# Shaping a minibinder for an exonuclease domain-containing protein

A tyrosine on a target loop, offering both an aromatic ring and a hydroxyl group, is the landmark of this site. The target is an exonuclease domain-containing protein, and its partner is a 63-residue minibinder with three helices. All structures and outcomes here are computed predictions, untested by experiment.

Target sequence: MSKDLLRFKKDQKYIFFDFETCGLNLGSLRNKPWQLAFITIENGKIKEKKDYWLKWENLVVSDGAAKVTGCTQSKYDKKAVDPKEPLECFESYLYDPSYLKVGHNILGFDVYMHGLCRRLMGLKPDYSFLPQSIDTLALSRSVQGDIEFDQEEDFILWQYKVLSLRKIKGKNRLIDLCKKYDIDFDPQKLHDALYDIEKNYEVFKKLLWEVEI

Starting binder sequence: MYYDLLEYVIYKQGLSEEEFEREVEELIEEVEELLEERGLDEEDALPPAMEVVEKYIKRRKKQ

That tyrosine is the target's Tyr127, which meets the binder's first helix. The binder's third helix lies along the target's Tyr160 to Arg166. Each variant is built on the best design so far and compared with it.

## 1. Position 7

Is the variant with aspartate in place of Glu7 a stronger binder?

Prediction: No, it is a weaker binder. In the binder's first helix, Glu7 rests against the target's Tyr127 and hydrogen-bonds to it. Aspartate keeps both interactions, and the binder's Tyr8 even gains contact with the target's Asp154 and Leu157. The contacts do not explain the decline, though aspartate's poorer fit to helices may contribute.

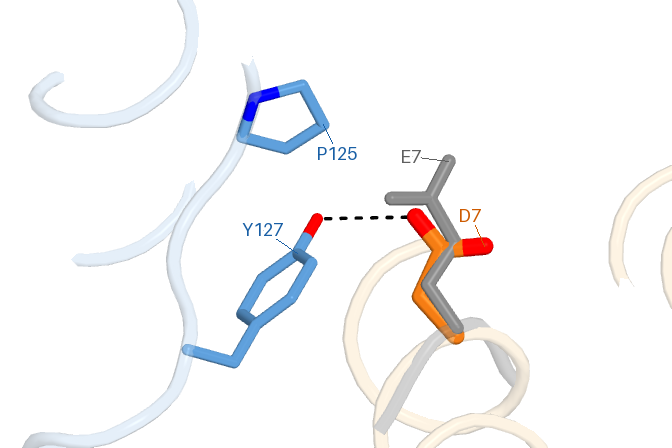
Aspartate (orange) in place of the binder's Glu7 (gray), with the target's Pro125 and Tyr127 in blue. Only one of the repeated predictions is pictured each time, with dashes for its possible hydrogen bonds; the text counts only contacts that most of the models share.

## 2. Position 47

Does the variant with glycine in place of Pro47 hold on to the target more tightly?

Prediction: Seemingly yes. Pro47, in the binder's third helix, sits against the target's Ser164 and Arg166, whereas glycine only grazes Ser164. Elsewhere, the binder's Tyr11 gains a hydrogen bond to the target's Asp126, and Tyr8 loses one to Asp154. Removing the rigid ring may let the helix settle more comfortably. Gly47 is carried forward.

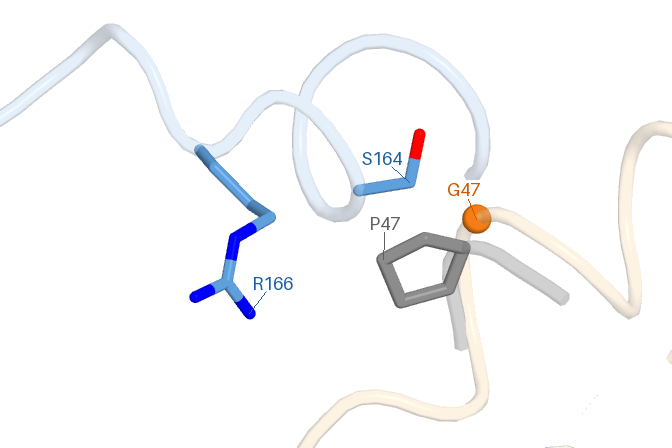
Glycine in place of Pro47, with the target's Ser164 and Arg166.

## 3. Position 9

Suppose someone swaps in tryptophan in place of Val9. Is that an upgrade for binding?

Prediction: No, a large downgrade. Val9, in the first helix, only brushes the target's Leu157. Tryptophan lies against both Leu157 and Asp154, but the neighboring binder residue Tyr8 loses touch with the target's Ile156. The bulky ring may gain its contacts by unseating a more useful side chain.

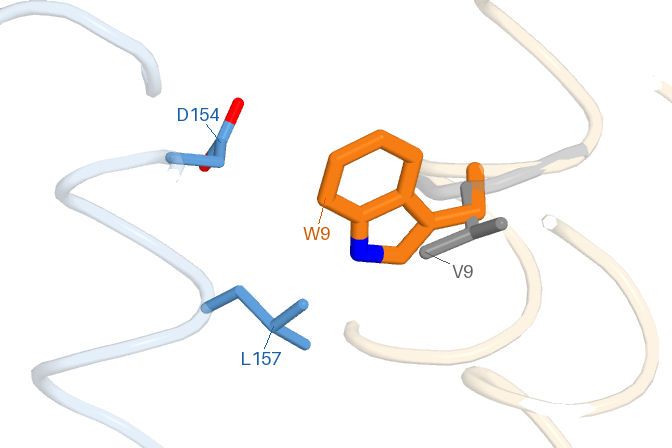
Tryptophan in place of Val9, with the target's Asp154 and Leu157.

## 4. Position 8

True or false: relative to the best design so far, histidine in place of Tyr8 favors binding.

Prediction: False; it strongly disfavors binding. Tyr8 reaches from the first helix into a hydrophobic patch formed by the target's Leu130, Pro131 and Ile156. With histidine, the binder has no reliable modelled placement. A smaller, more polar ring probably covers this patch poorly.

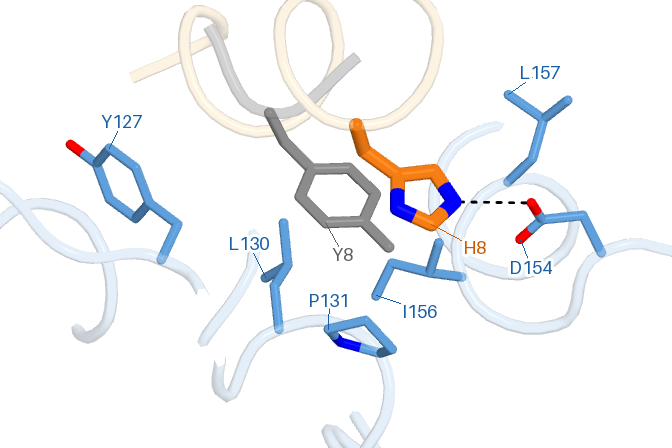
Histidine in place of Tyr8, with target residues including Leu130, Pro131 and Ile156.

## 5. Position 8

Is binding enhanced by leucine in place of Tyr8?

Prediction: No, it is greatly diminished. Leucine is chemically suited to the nonpolar target patch that tyrosine covers, yet the complex cannot be modelled with confidence. Hydrophobic character alone seems insufficient; tyrosine's reach and flat face probably matter too.

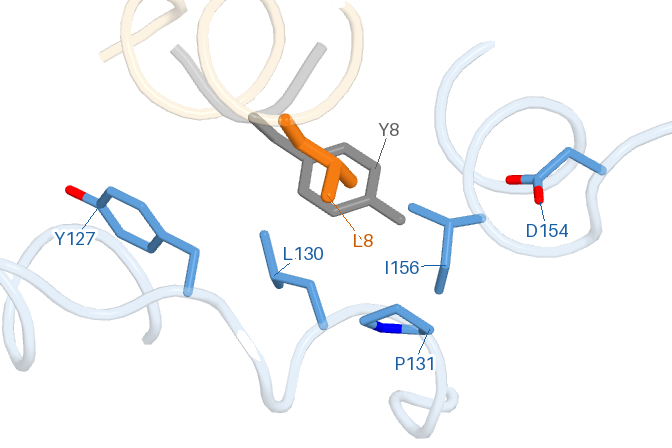
Leucine in place of Tyr8, with target residues including Leu130, Pro131 and Ile156.

## 6. Position 7

Does leucine in place of Glu7 impair binding?

Prediction: Yes, binding is severely impaired. Leucine still touches the target's Tyr127, but its side chain cannot hydrogen-bond. The binder's Asp4 also loses its bond to Tyr127, while Tyr8 regains one to the target's Asp154. Leaving the Tyr127 hydroxyl without these partners may be part of the cost.

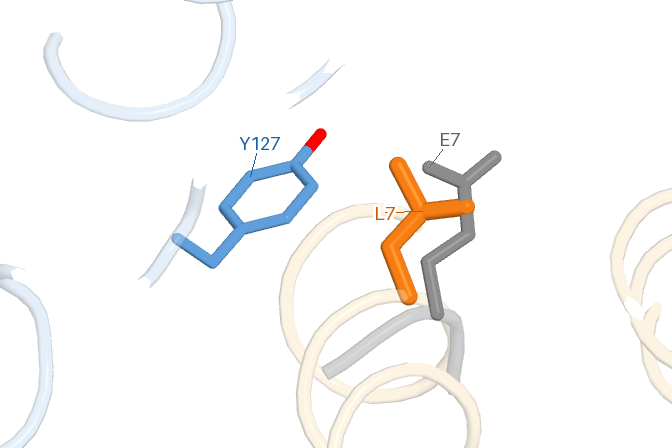
Leucine in place of Glu7, with the target's Tyr127.

## 7. Position 46

Is the variant with tyrosine in place of Leu46 a stronger binder?

Prediction: No, it is a far weaker binder. Leu46, in the third helix, nestles against the target's Leu163 and Ser164. With tyrosine, it is unclear how the binder would sit at all. The long, rigid ring may be too large for a space that suits leucine.

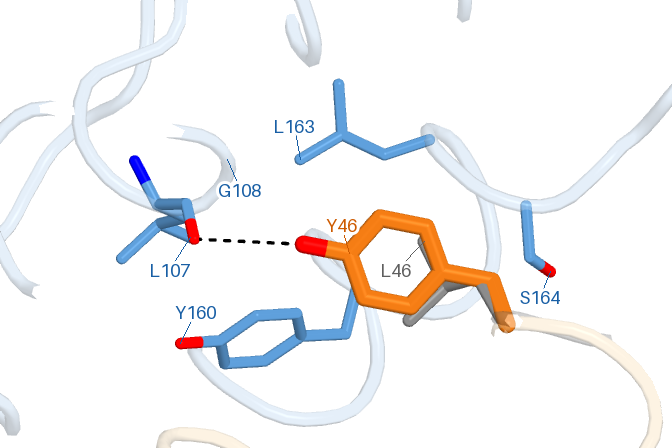
Tyrosine in place of Leu46, with target residues including Tyr160, Leu163 and Ser164.

## 8. Positions 7 and 57

Does the variant with tyrosine in place of Glu7 and phenylalanine in place of Ile57 grip the target more tightly?

Prediction: Seemingly not; its grip loosens greatly. The new Tyr7 keeps contact with the target's Tyr127 but lacks glutamate's hydrogen bond. In the third helix, Phe57 leans on the target's Leu157, which isoleucine only skims. The binder's Tyr11 also loses its bond to the target's Asp126. Neither replacement can be blamed individually.

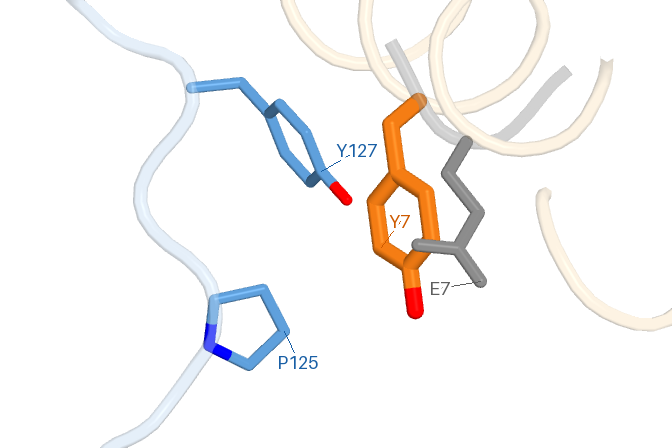
Tyrosine in place of Glu7, with the target's Pro125 and Tyr127.

## 9. Positions 5 and 44

Suppose someone swaps in methionine in place of Leu5 and tyrosine in place of Asp44. Is that an upgrade?

Prediction: No, a large downgrade. In the first helix, Met5 keeps leucine's contact with the target's Tyr160 and adds Leu157. Asp44, in a binder loop, forms a salt bridge with the target's Arg166, whereas tyrosine merely lies against it. Losing that charge pairing is a plausible cause, but the two effects cannot be separated.

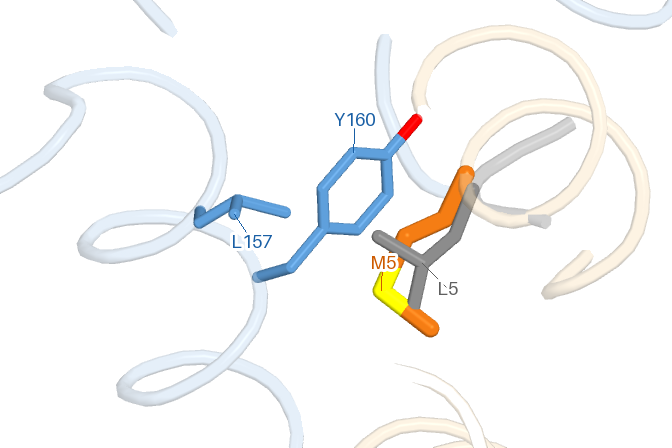
Methionine in place of Leu5, with the target's Leu157 and Tyr160.

## 10. Position 7

True or false: methionine in place of Glu7 favors binding.

Prediction: False; it disfavors binding. Methionine stays against the target's Tyr127 without the hydrogen bond, and the binder's Tyr11 loses its bond to the target's Asp126. Since aspartate keeps the bond to Tyr127 and also falls short, glutamate's advantage may lie in combining length with a polar tip.

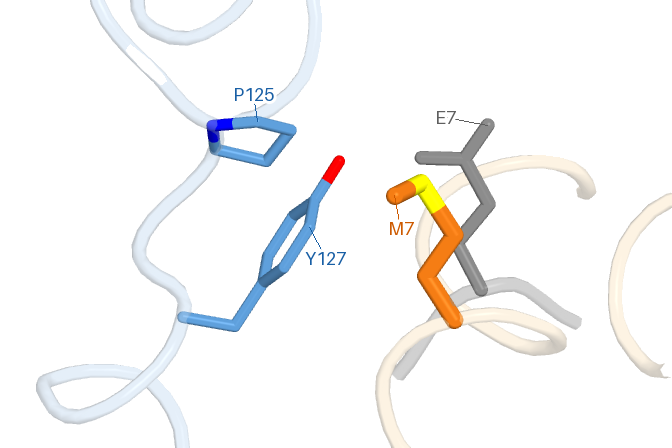
Methionine in place of Glu7, with the target's Pro125 and Tyr127.

## 11. Position 17

Is binding enhanced by valine in place of Glu17?

Prediction: No, it is diminished. Glu17 extends from the binder's second helix to form a salt bridge with the target's Lys124. Short, uncharged valine makes no lasting contact with the target, so the lost charge pair is the likely explanation.

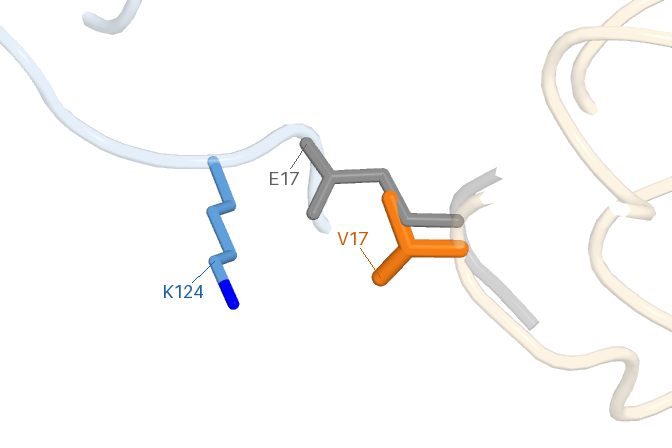
Valine in place of Glu17, with the target's Lys124.

## 12. Position 4

Does leucine in place of Asp4 impair binding?

Prediction: Yes, binding is impaired. Early in the first helix, Asp4 touches the target's Val111 and Tyr112 and hydrogen-bonds to Tyr127 and the Tyr112 backbone. Leucine gives up those bonds, extends its contacts to Tyr127 and Leu130, and bonds to Tyr112 through its own backbone. However, the binder's Glu7 parts entirely from Tyr127, and Tyr8 from the target's Pro131. Leucine's bulk may be displacing its neighbors.

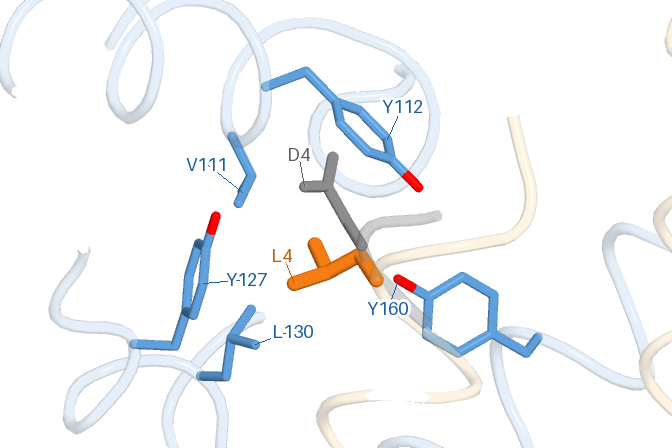
Leucine in place of Asp4, with target residues including Val111, Tyr112, Tyr127 and Leu130.

## 13. Position 8

Is the variant with isoleucine in place of Tyr8 a stronger binder?

Prediction: No, it is a far weaker binder. As with histidine and leucine, no trustworthy arrangement of the complex emerges. All three are shorter than tyrosine, suggesting that spanning the target's Leu130, Pro131 and Ile156 takes a large side chain.

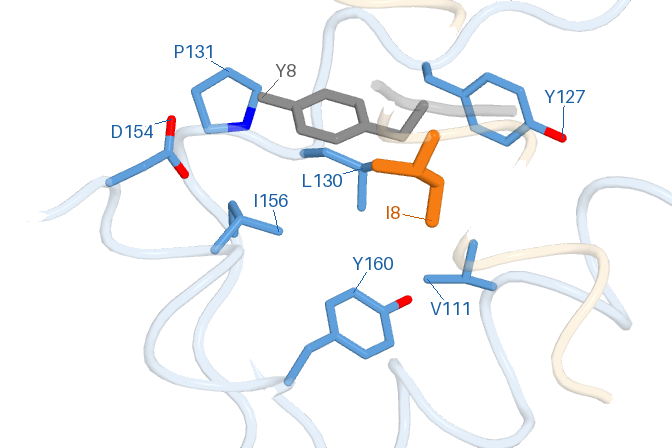
Isoleucine in place of Tyr8, with target residues including Leu130, Pro131 and Ile156.

## 14. Position 50

Does the variant with threonine in place of Met50 hold on more tightly?

Prediction: Seemingly not; its grip loosens. Met50 stretches from the third helix across the target's Tyr160 and Lys161. Threonine makes only glancing contact with these and Ser164, and the binder's Asp44 loses its salt bridge to the target's Arg166. A short, polar side chain probably leaves this surface underfilled.

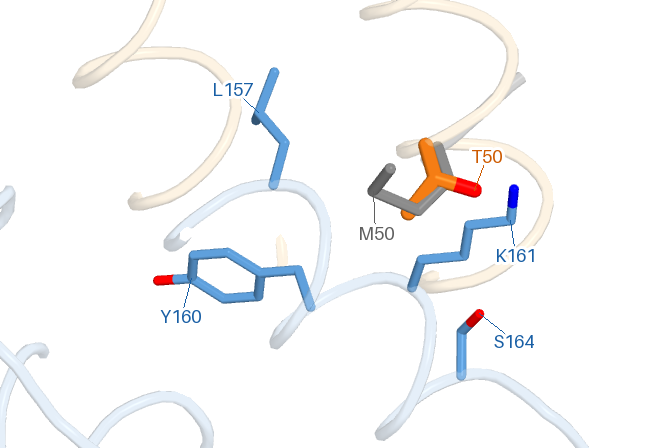
Threonine in place of Met50, with target residues including Tyr160, Lys161 and Ser164.

## 15. Position 5

Suppose someone swaps in tyrosine in place of Leu5. Is that an upgrade?

Prediction: No, a large downgrade. Leu5 fits against the ring of the target's Tyr160. With tyrosine, the model finds no dependable position for the binder. There may be too little room here for another aromatic ring.

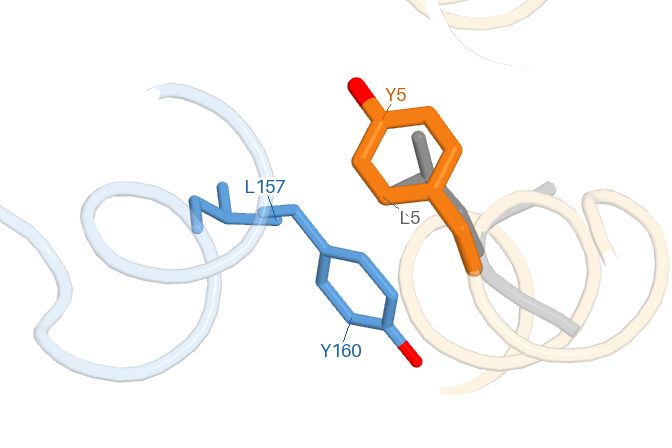
Tyrosine in place of Leu5, with the target's Leu157 and Tyr160.

## 16. Position 4

True or false: proline in place of Asp4 favors binding.

Prediction: True. Proline gives up aspartate's hydrogen bonds but rests against the target's Val111, Tyr112 and Tyr127. Elsewhere in the binder, Met1 reaches the target's Phe109 and Tyr8 bonds to Asp154, while Glu7 loses its bond to Tyr127 and Tyr11 lets go of Asp126 and Tyr127.

Proline is often well tolerated in a helix's first turn, and its compact ring may suit this nonpolar surface without leucine's crowding. Pro4 is carried forward alongside Gly47.

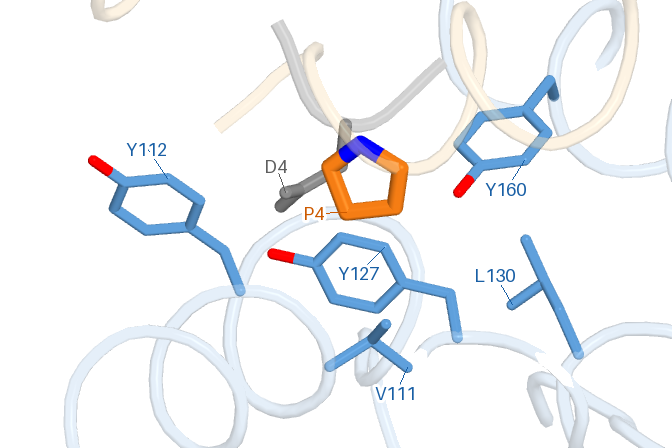
Proline in place of Asp4, with target residues including Val111, Tyr112 and Tyr127.

## 17. Position 46

Is binding enhanced by serine in place of Leu46?

Prediction: No, it is greatly diminished. Leu46 now touches the target's Tyr160, Leu163 and Ser164, and serine retains only Ser164. Together with the tyrosine variant, this suggests that the spot needs a medium-sized hydrophobic side chain.

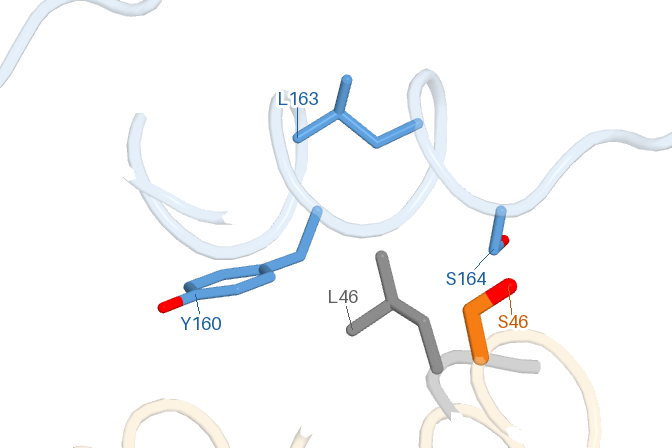
Serine in place of Leu46, with the target's Tyr160, Leu163 and Ser164.

## 18. Positions 11 and 12

Does the variant with tryptophan in place of Tyr11 and arginine in place of Lys12 impair binding?

Prediction: No, it improves binding. Both residues lie in the first helix. Tyr11 has no stable target contact at this stage, whereas tryptophan spreads along the target loop from Pro125 to Ser128 and hydrogen-bonds to the Pro125 backbone. Arginine preserves lysine's salt bridge with the target's Asp154.

The binder's Glu7 regains its bond to the target's Tyr127, and Met1 trades contact with Phe109 for a backbone bond to Gly108. Tyr8 gains contact with Tyr127 but loses its bond to Asp154. Tryptophan's broad ring and NH donor plausibly help, but neither replacement is tried alone. Both are kept.

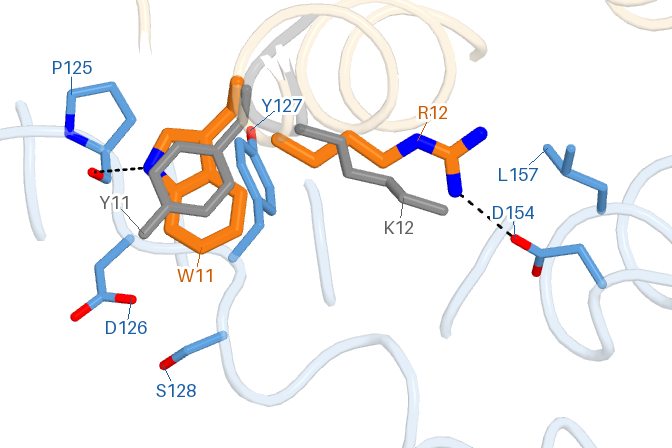
Tryptophan in place of Tyr11 and arginine in place of Lys12, with the old binder overlaid on the new pose beside the target's Pro125 to Ser128, Asp154 and Leu157.

## What this target wants from a binder

The best design overall carries Pro4, Trp11, Arg12 and Gly47. It is predicted to bind far better than the starting design, with a confidently modelled interface.

Final binder sequence: MYYPLLEYVIWRQGLSEEEFEREVEELIEEVEELLEERGLDEEDALGPAMEVVEKYIKRRKKQ

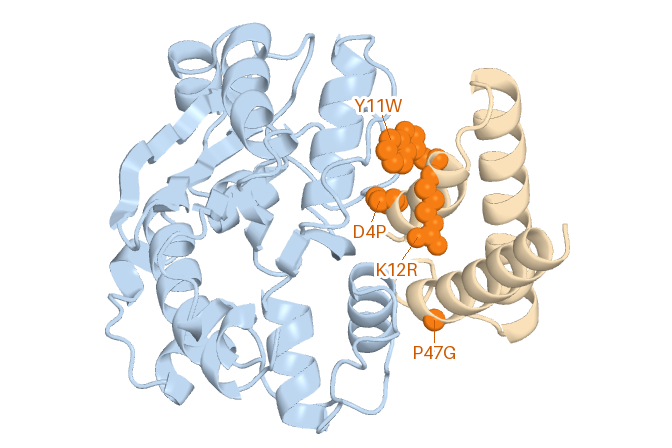
The final complex, with the target pale blue, the binder pale orange and side chains that differ from the start as orange spheres.

The predictions favor a closely fitted hydrophobic center. The binder's Tyr8 spans the target's Leu130, Pro131 and Ile156, while Leu5, Leu46 and the long Met50 gather around the target's Tyr160. Compact proline is preferred at binder position 4, and glycine beats proline at 47.

Around that center, they favor the binder's Glu7 beside the target's Tyr127 and Glu17 opposite Lys124. The final model also pairs the binder's Asp44 with Arg166 and Arg12 with Asp154, and lays Trp11 along the Pro125 loop, though these residues' individual contributions remain unresolved.

The predictions disfavor shrinking binder positions 8, 46 or 50, removing the charge at 7 or 17, and putting bulky rings at 5, 9 or 46. Extra contact at one residue is no guarantee of better predicted binding, particularly when its neighbors lose theirs.